User: The target is the sulfate transporter/antisigma-factor antagonist STAS from Pseudonocardia.

Target sequence: MEEQPERVSSPSEWHSAEGEARAVWLRPGVVCVSLTGEIDLLNCDGMGRWLEGLPADTIQLDLTGVRFLAVCGARRLAHLRAELQARSGTLRVLPPREPVIRRVLEATGPFEIVEPVVDSSG

Starting minibinder: MSEEEIEEKVKELRKKVKEILKKYGNPDAKLSIRVRRKKGKRPFVYVIIENEEKGVIVTTKAPIDMIDDAIEDVEEFFSQ

Structure prediction before any mutation:
């Protein structure tokens, strides 16, 4: 089958059986990451490592597509926030839709919650 | 895996999580355990623990054959 007849320039992607992420650069040093699906004991470390590897000062993390977030995943996000702060960066979180996920983030945070991407990504 | 085996695993999980909740001062926390099966995949357990009065929320998800890891995750949360 054709290997790559047309190369589409795309952002970095992270994939697992139950969850996925896609990075889109808004401008130099600022990336918007859309996380979708479920984050569980099997994939939370992979998610954390991938996010920590992004060469960004600001990560705007869109959680609106997340259907389940295990606390181990929320802890990886808290670690990411701390790592970014250590290098004068920041983690900004677009609110998840599910109330349980919001509560998990509140319990593991604090996180900087921002408006949906349309309003804030200027 | 049979329904009976799944029920036994859920019973074990509920018992051990309730023991952890008592141990760490949360005997009245609301505990929800749900099992889901997707076609062609092993069953997964979803655990949600809530105690609004104390501001506690714990979530974990694991395959049914890894409930010991889920239990450890819960205990690690409460032990700090």
């Amino acid at each position: 089958m054709e290997e790559q007849p047309e190369r589409v320039s795309s952002p970095s992607e992270w994939h697992s059986a139950e969850g996925e992420a896609r990075a889109v650069w808004l401008r130099p040093g600022v990336v918007c990451v859309s996380l979708t699906g479920e984050i569980d004991l099997l994939n939370c470390d992979g998610m954390g490592r991938w996010l920590e590897g992004l060469p960004a000062d600001t990560i705007q993390l869109d959680l609106t597509g997340v259907r389940f977030l295990a606390v181990c995943g929320a802890r990886r996000l808290a670690h990411l926030r701390a790592e970014l702060q250590a290098r004068s960066g920041t983690l900004r979180v677009l609110p998840p839709r599910e109330p349980v996920i919001r509560r998990v983030l509140e319990a593991t945070g604090p996180f900087e919650i921002v408006e949906p991407v349309v309003d804030s990504s200027g | 895996m049979s329904e009976e085996e799944i029920e036994e695993k859920v019973k074990e999980l509920r018992k051990k999580v309730k023991e952890i909740l008592k141990k760490y001062g949360n005997p009245d926390a609301k505990l929800s355990i749900r099992v889901r099966r997707k076609k062609g995949k092993r069953p997964f357990v979803y655990v949600i623990i809530e105690n609004e009065e104390k501001g506690v929320i714990v979530t974990t998800k694991a395959p049914i054959d890894m409930i010991d890891d889920a239990i450890e995750d819960v205990e690690e949360f409460f032990s700090q």

All structures and binding outcomes here are computed predictions, not measurements.

In the binder, loop residue Lys38 forms a salt bridge with target Glu18, while Lys61 on strand 3 pairs with target Glu18, Glu38 and Asp40 and touches Phe68. Would K38R/K61A make the complex more or less stable?

Reply: Far more stable, by prediction, so this becomes the parent sequence. Arg38 keeps the salt bridge. Ala61 still touches target Phe68 and gains a backbone hydrogen bond with target Leu41, while binder Arg36 picks up target Glu18 and Glu38. Alanine may let the strand settle closer, though neither change is tested alone.

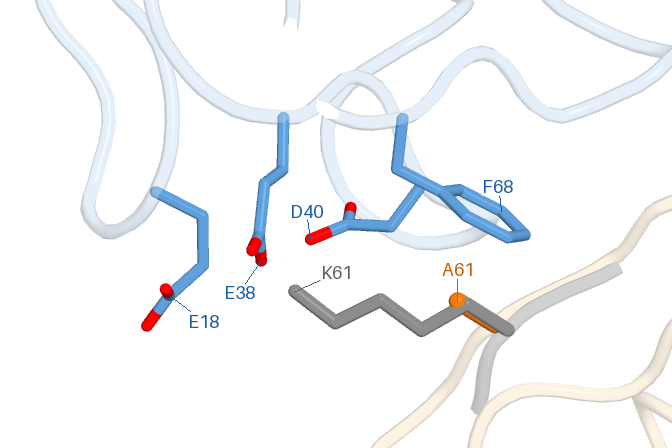
K61A, with the old side chain gray, the new one orange, and target Glu18, Glu38, Asp40 and Phe68 blue. Each close-up shows one of several predicted models, with close polar atoms joined by dashes; a bond that most other predictions lack is treated as absent in the text.

User: On binder strand 2, Ile48 rests against target Phe68 and Val100, and Glu50 pairs with target Arg103. Does I48Y/E50Q cost any binding?

Reply: Yes, predicted binding drops, and the parent sequence stays. Tyr48 touches the same partners, but Gln50 offers only a hydrogen bond in place of the salt bridge. Lost charge attraction or the bulkier ring could be responsible.

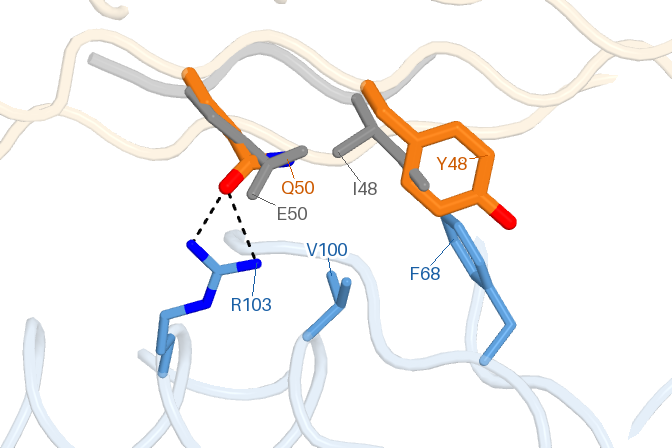
I48Y/E50Q beside target Phe68, Val100 and Arg103.

User: Binder Arg36, on strand 1, pairs with target Glu18 and Glu38, and Ala70 on helix 2 grazes target Leu41. What would you expect R36Y/A70I to do to binding strength?

Reply: Probably weaken it greatly. No reliable bound arrangement emerges, so new contacts are unknown. Removing a positive charge beside the target's acidic patch is one plausible cause.

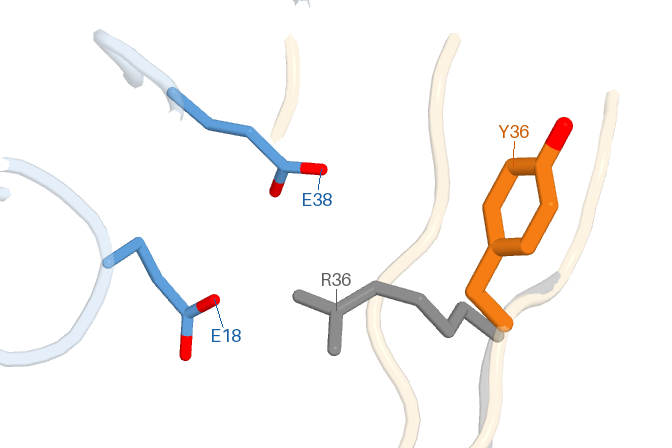
R36Y overlaid on the parent pose, near target Glu18 and Glu38.

User: Does V47Y/T59M make a better binder? Val47 on strand 2 brushes target Phe68. Thr59 on strand 3 contacts target Phe68 and Val104, and its hydroxyl hydrogen-bonds to the target backbone at Leu69 and Val71.

Reply: No, a far worse one in the prediction. Tyr47 remains marginal. Met59 adds nonpolar contact with target Leu69 and Val100 and keeps its main-chain bond to Val71, but the hydroxyl's bonds vanish. Extra packing seems a poor substitute for satisfying the target's polar backbone.

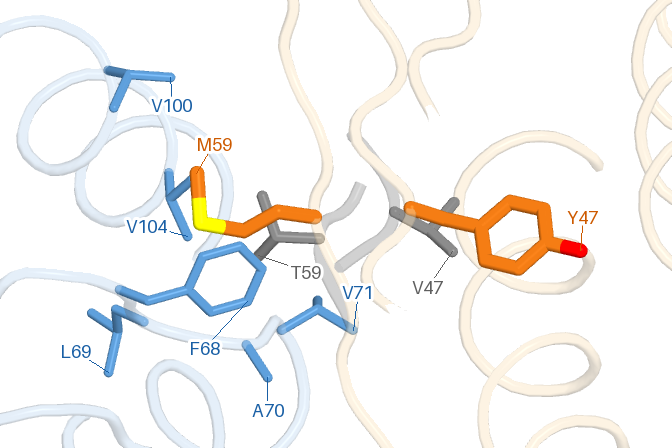
V47Y/T59M with target Phe68, Leu69, Val71, Val100 and Val104.

User: Binder Phe44, on strand 2, lies against target Glu18 and Asp40, and Thr59 bonds to the target backbone. With F44Y/T59L, would the complex be more or less stable?

Reply: Much less stable, as modelled. Tyr44 gains a hydrogen bond to target Asp40, and Leu59 reaches target Val100. Leucine, like methionine, lacks the hydroxyl, which probably outweighs those gains.

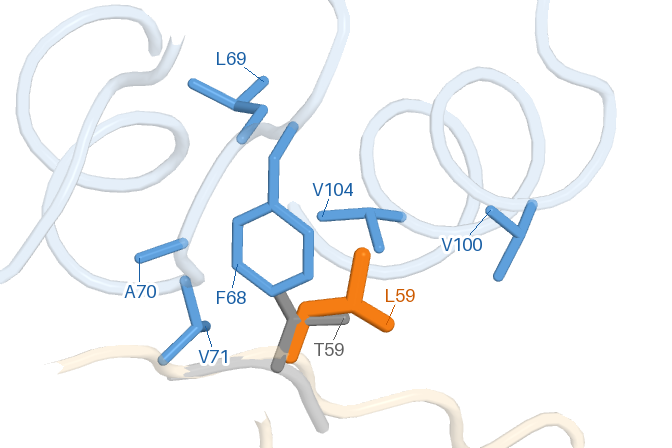
T59L among target Phe68, Leu69, Val71, Val100 and Val104.

User: Binder Arg36 pairs with target Glu18 and Glu38, and Ile57 on strand 3 leans on target Arg103 and Val104. Does R36Q/I57A cost us anything?

Reply: Yes, binding is predicted to weaken. Gln36 has no lasting target contact, while Ala57 meets the same partners with a smaller side chain. Lost salt bridges and thinner packing may both contribute.

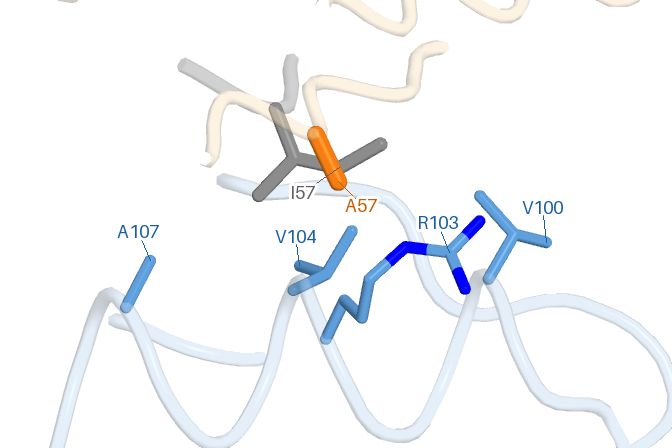
I57A near target Val100, Arg103, Val104 and Ala107.

User: In the binder's loops, Glu52 has no consistent target contact and Gln80 skims target Arg75. What should E52D/Q80M do to binding, if anything?

Reply: Probably nothing; the prediction is about level, so the parent sequence stays. Asp52 gains a salt bridge with target Arg103, and Met80 finds no steady partner. An exposed ion pair may add little because water competes for both charges.

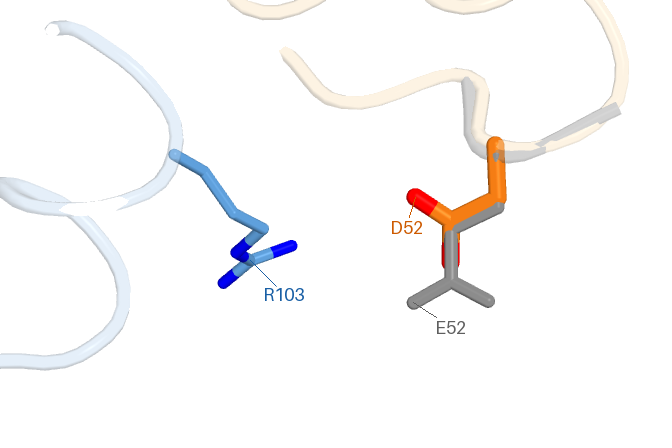
E52D beside target Arg103.

User: Binder Arg38 pairs with target Glu18, and Phe44 touches target Glu18 and Asp40. Does R38F/F44T improve the binder?

Reply: No, it is predicted to be far worse. Neither new residue holds a target contact, and binder Arg36 also loses target Glu18. Binder Lys41 picks up that glutamate, apparently without making up the loss.

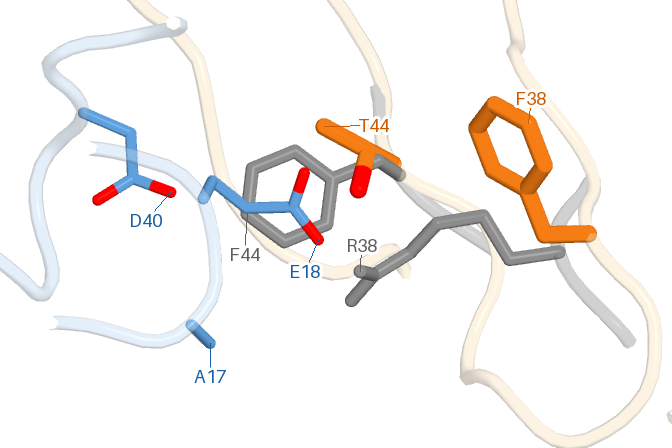
R38F/F44T with target Ala17, Glu18 and Asp40.

User: Binder Glu52 lacks a steady partner, and Asp69 on helix 2 just reaches target Leu41. Would E52D/D69E leave the complex more or less stable?

Reply: About equally stable, by prediction, and neither change is kept. Asp52 again pairs with target Arg103, while Glu69 stays peripheral. Binder Glu50 already engages that arginine, perhaps making another acid redundant.

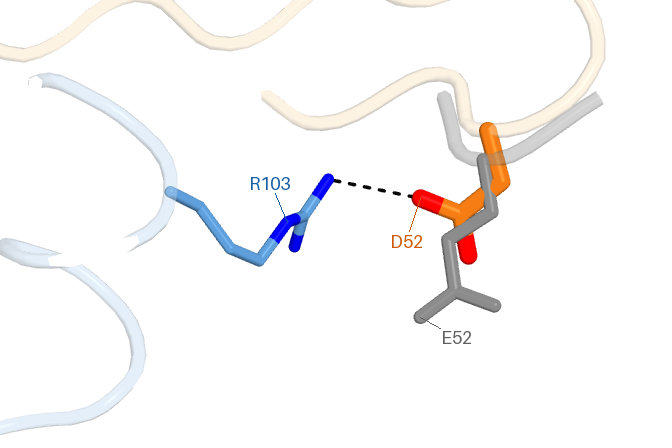
E52D and target Arg103.

User: Binder loop residue Arg42 grazes target Leu42, and Ile57 contacts target Arg103 and Val104. Is there a cost to R42L/I57L?

Reply: Yes, computed binding falls. The binder's new Leu42 makes no stable contact, and Leu57 keeps the same partners. These contacts do not clearly explain the decline.

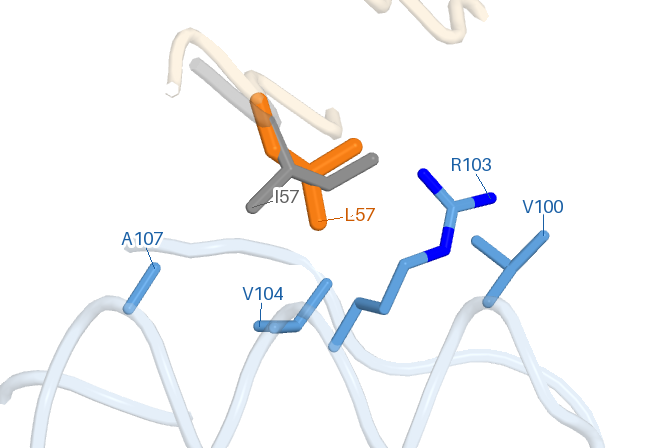
I57L facing target Val100, Arg103, Val104 and Ala107.

User: Binder Tyr46, on strand 2, lies against target Glu38 and Phe68 and hydrogen-bonds to that glutamate, while Thr59 bonds to the target backbone. What do you expect from Y46F/T59L?

Reply: Much weaker predicted binding. Both positions still pack against the target but lose their side-chain hydrogen bonds, and binder Ile48 loses target Phe68 and Val100. The missing hydroxyls are likely causes, though this round cannot separate them.

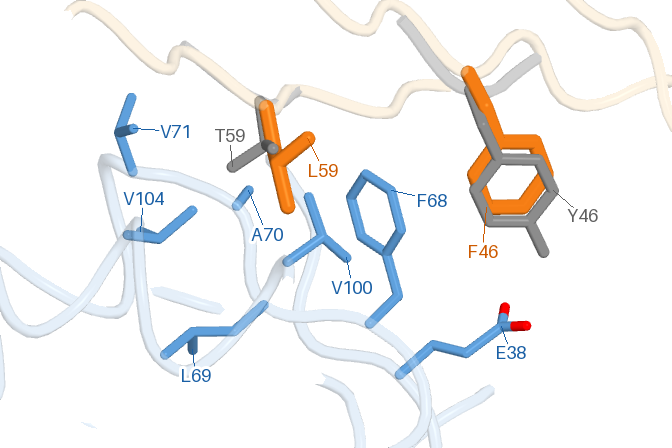
Y46F/T59L with target Glu38, Phe68, Leu69, Val71 and Val104.

User: Along binder strand 3, Thr59 bonds to target Leu69 and Val71, and Pro63 sits against target Leu42. Does T59Q/P63K make a better binder?

Reply: No, a far worse one, with no dependable placement in the prediction. Glutamine is polar but may be too long for threonine's site, and lysine may suit the target's leucine poorly.

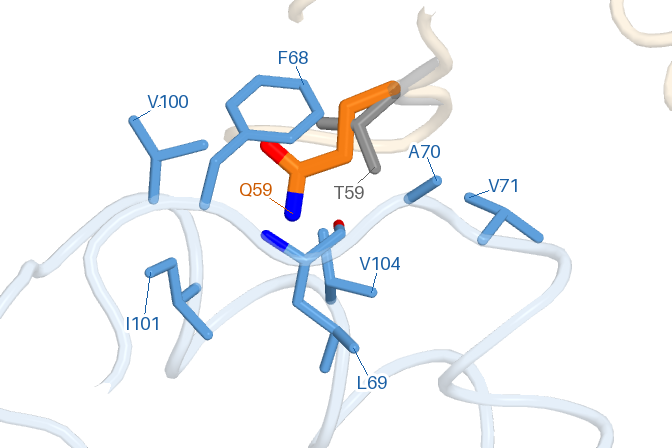
T59Q overlaid on the parent pose, among target Phe68, Leu69, Val71 and Val104.

User: Binder Phe44 touches target Glu18 and Asp40, and Val58 on strand 3 scarcely reaches target Val71. Would F44R/V58H make the complex more or less stable?

Reply: More stable, as modelled, and this becomes the parent sequence. Arg44 forms salt bridges with target Glu18, Glu38 and Asp40. His58 settles against target Val71, and binder Phe77 gains contact with target Arg75. A cation plausibly suits the acidic patch better than a phenyl ring, although His58 may share the credit.

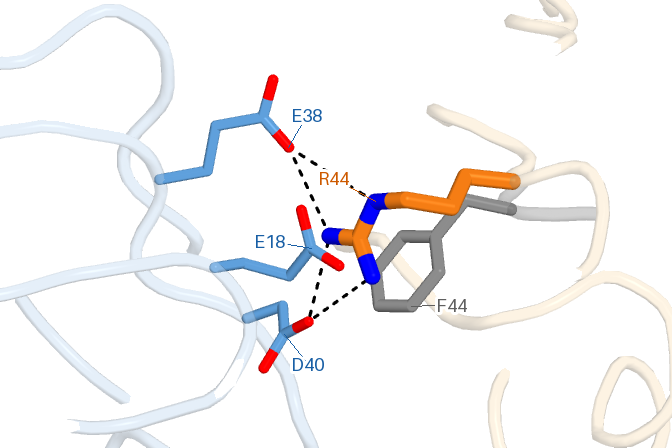
F44R beside target Glu18, Glu38 and Asp40.

User: Binder Arg36 pairs with target Glu18 and Glu38, close to the like-charged target Arg67. Binder Thr59 contacts target Phe68 and Val104 and bonds to the backbone. Does R36K/T59S cost binding?

Reply: No, predicted binding holds, though the parent sequence stays. Lys36 keeps target Glu38 but loses Glu18. Ser59 loses target Val104 yet preserves the hydrogen bonds, suggesting that a small hydroxyl-bearing side chain matters more than threonine's methyl group.

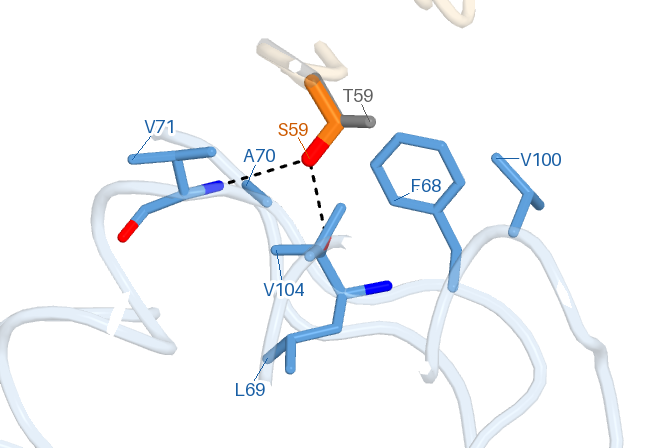
T59S with target Phe68, Leu69, Val71 and Val104.

User: Binder Tyr46 engages target Glu38 and Phe68, and Ala62 on strand 3 brushes target Leu41. What would you expect of Y46E/A62W?

Reply: Probably far weaker binding, as no trustworthy complex is predicted. Glu46 could repel target Glu38 while giving up aromatic packing, and tryptophan may not fit in alanine's space.

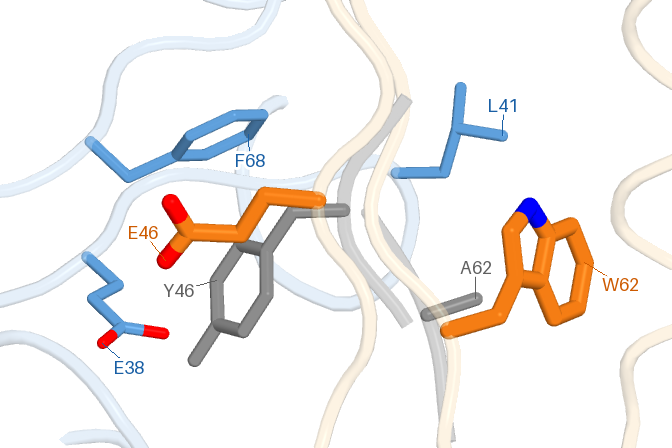
Y46E/A62W near target Glu38, Leu41 and Phe68.

User: Binder Glu50 pairs with target Arg103, and Gln80 skims target Arg75. Does E50D/Q80H improve the binder?

Reply: No, it is predicted to be much the same, so neither change is kept. Asp50 retains the salt bridge, and His80 has no lasting contact. Position 50 appears to accept either acid.

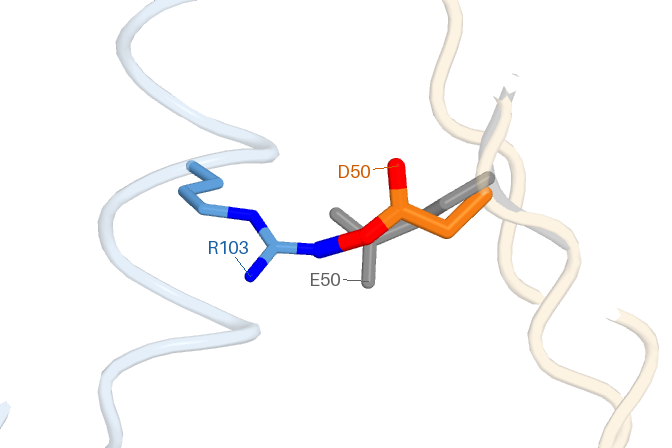
E50D next to target Arg103.

User: Binder Thr59 bonds to the target backbone, while Ala61 touches target Phe68 and shares a backbone bond with target Leu41. Would T59V/A61F raise or lower the complex's stability?

Reply: Lower it sharply, by prediction, leaving no credible bound arrangement. Valine resembles threonine in shape but lacks its hydroxyl, and Phe61 might force the backbones apart. Either could be responsible.

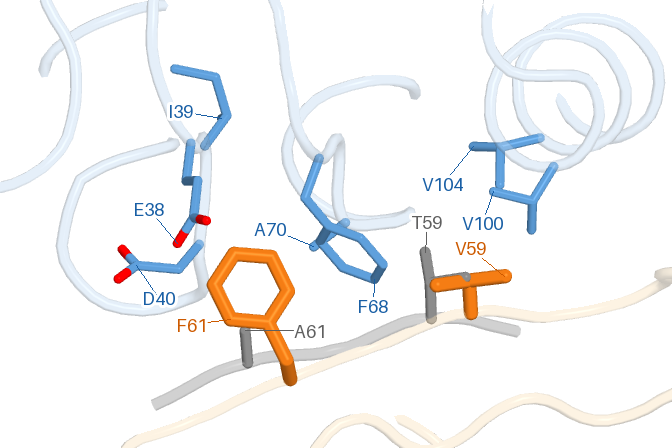
T59V/A61F with target Glu38, Asp40, Phe68 and Val104.

User: Binder Arg44 pairs with target Glu18, Glu38 and Asp40, and Ile57 contacts target Arg103 and Val104. Does R44A/I57F cost anything?

Reply: Yes, modelled binding weakens. Ala44 only grazes target Glu38. Phe57 additionally reaches target Ala107, but binder Phe77 loses target Val71 and Arg75. The missing salt bridges likely contribute, though the larger ring might too.

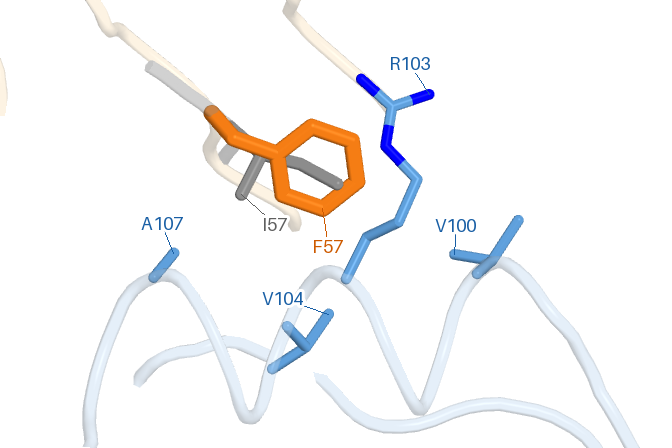
I57F beside target Val100, Arg103, Val104 and Ala107.

User: Binder Lys11, on helix 1, has no regular target contact, and Pro63 rests on target Leu42. What should K11E/P63L do to binding strength?

Reply: It is expected to weaken it greatly. Glu11 makes no steady contact, and Leu63 still touches target Leu42. However, binder Met66 loses that leucine, Ile48 loses target Phe68, and Ala61 loses its bond to target Leu41. Proline's rigidity may help hold this stretch in place, though the charge reversal could also matter.

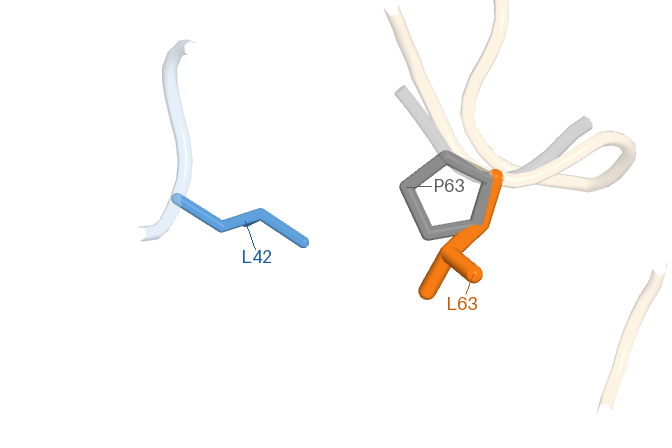
P63L against target Leu42.

User: Which design comes out best, and what does this target want?

Reply: The best carries K38R/F44R/V58H/K61A and is predicted to bind far better than the start, with a confidently modelled interface.

Final sequence: MSEEEIEEKVKELRKKVKEILKKYGNPDAKLSIRVRRRKGKRPRVYVIIENEEKGVIHTTAAPIDMIDDAIEDVEEFFSQ

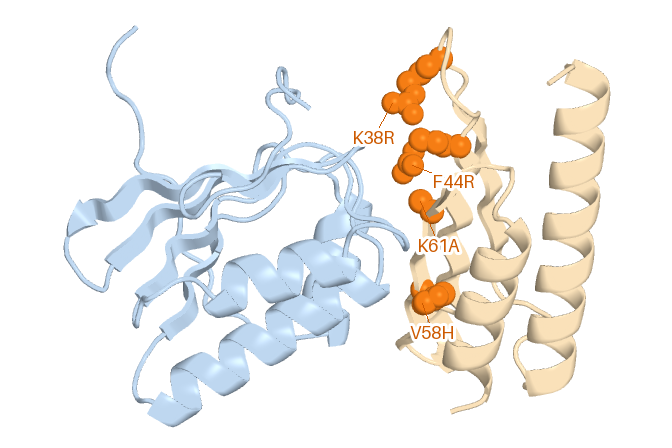
The final complex, with the target pale blue, the binder pale orange, and side chains that differ from the start as orange spheres.

The predictions favor a binder whose strand 3 hydrogen-bonds to the target backbone, with threonine or serine at 59, a small alanine at 61 and proline at 63. They favor positive side chains at binder positions 36, 38 and 44, facing target Glu18, Glu38 and Asp40, and an acid at 50 opposite target Arg103.

Around these, binder Tyr46, Ile48 and Ile57 cover target Phe68, Val100 and Val104, binder His58 and Phe77 meet target Val71, and binder Met66 and Asp73 contact target Leu42 and Leu41.

Because the changes come in pairs, individual roles remain inferences. Still, the predictions disfavor removing positive charge near the acidic patch, adding an acid at 46, putting bulk at 61 or 62, replacing Ile57 or Pro63 and, most consistently, giving up the small hydroxyl-bearing residue at 59.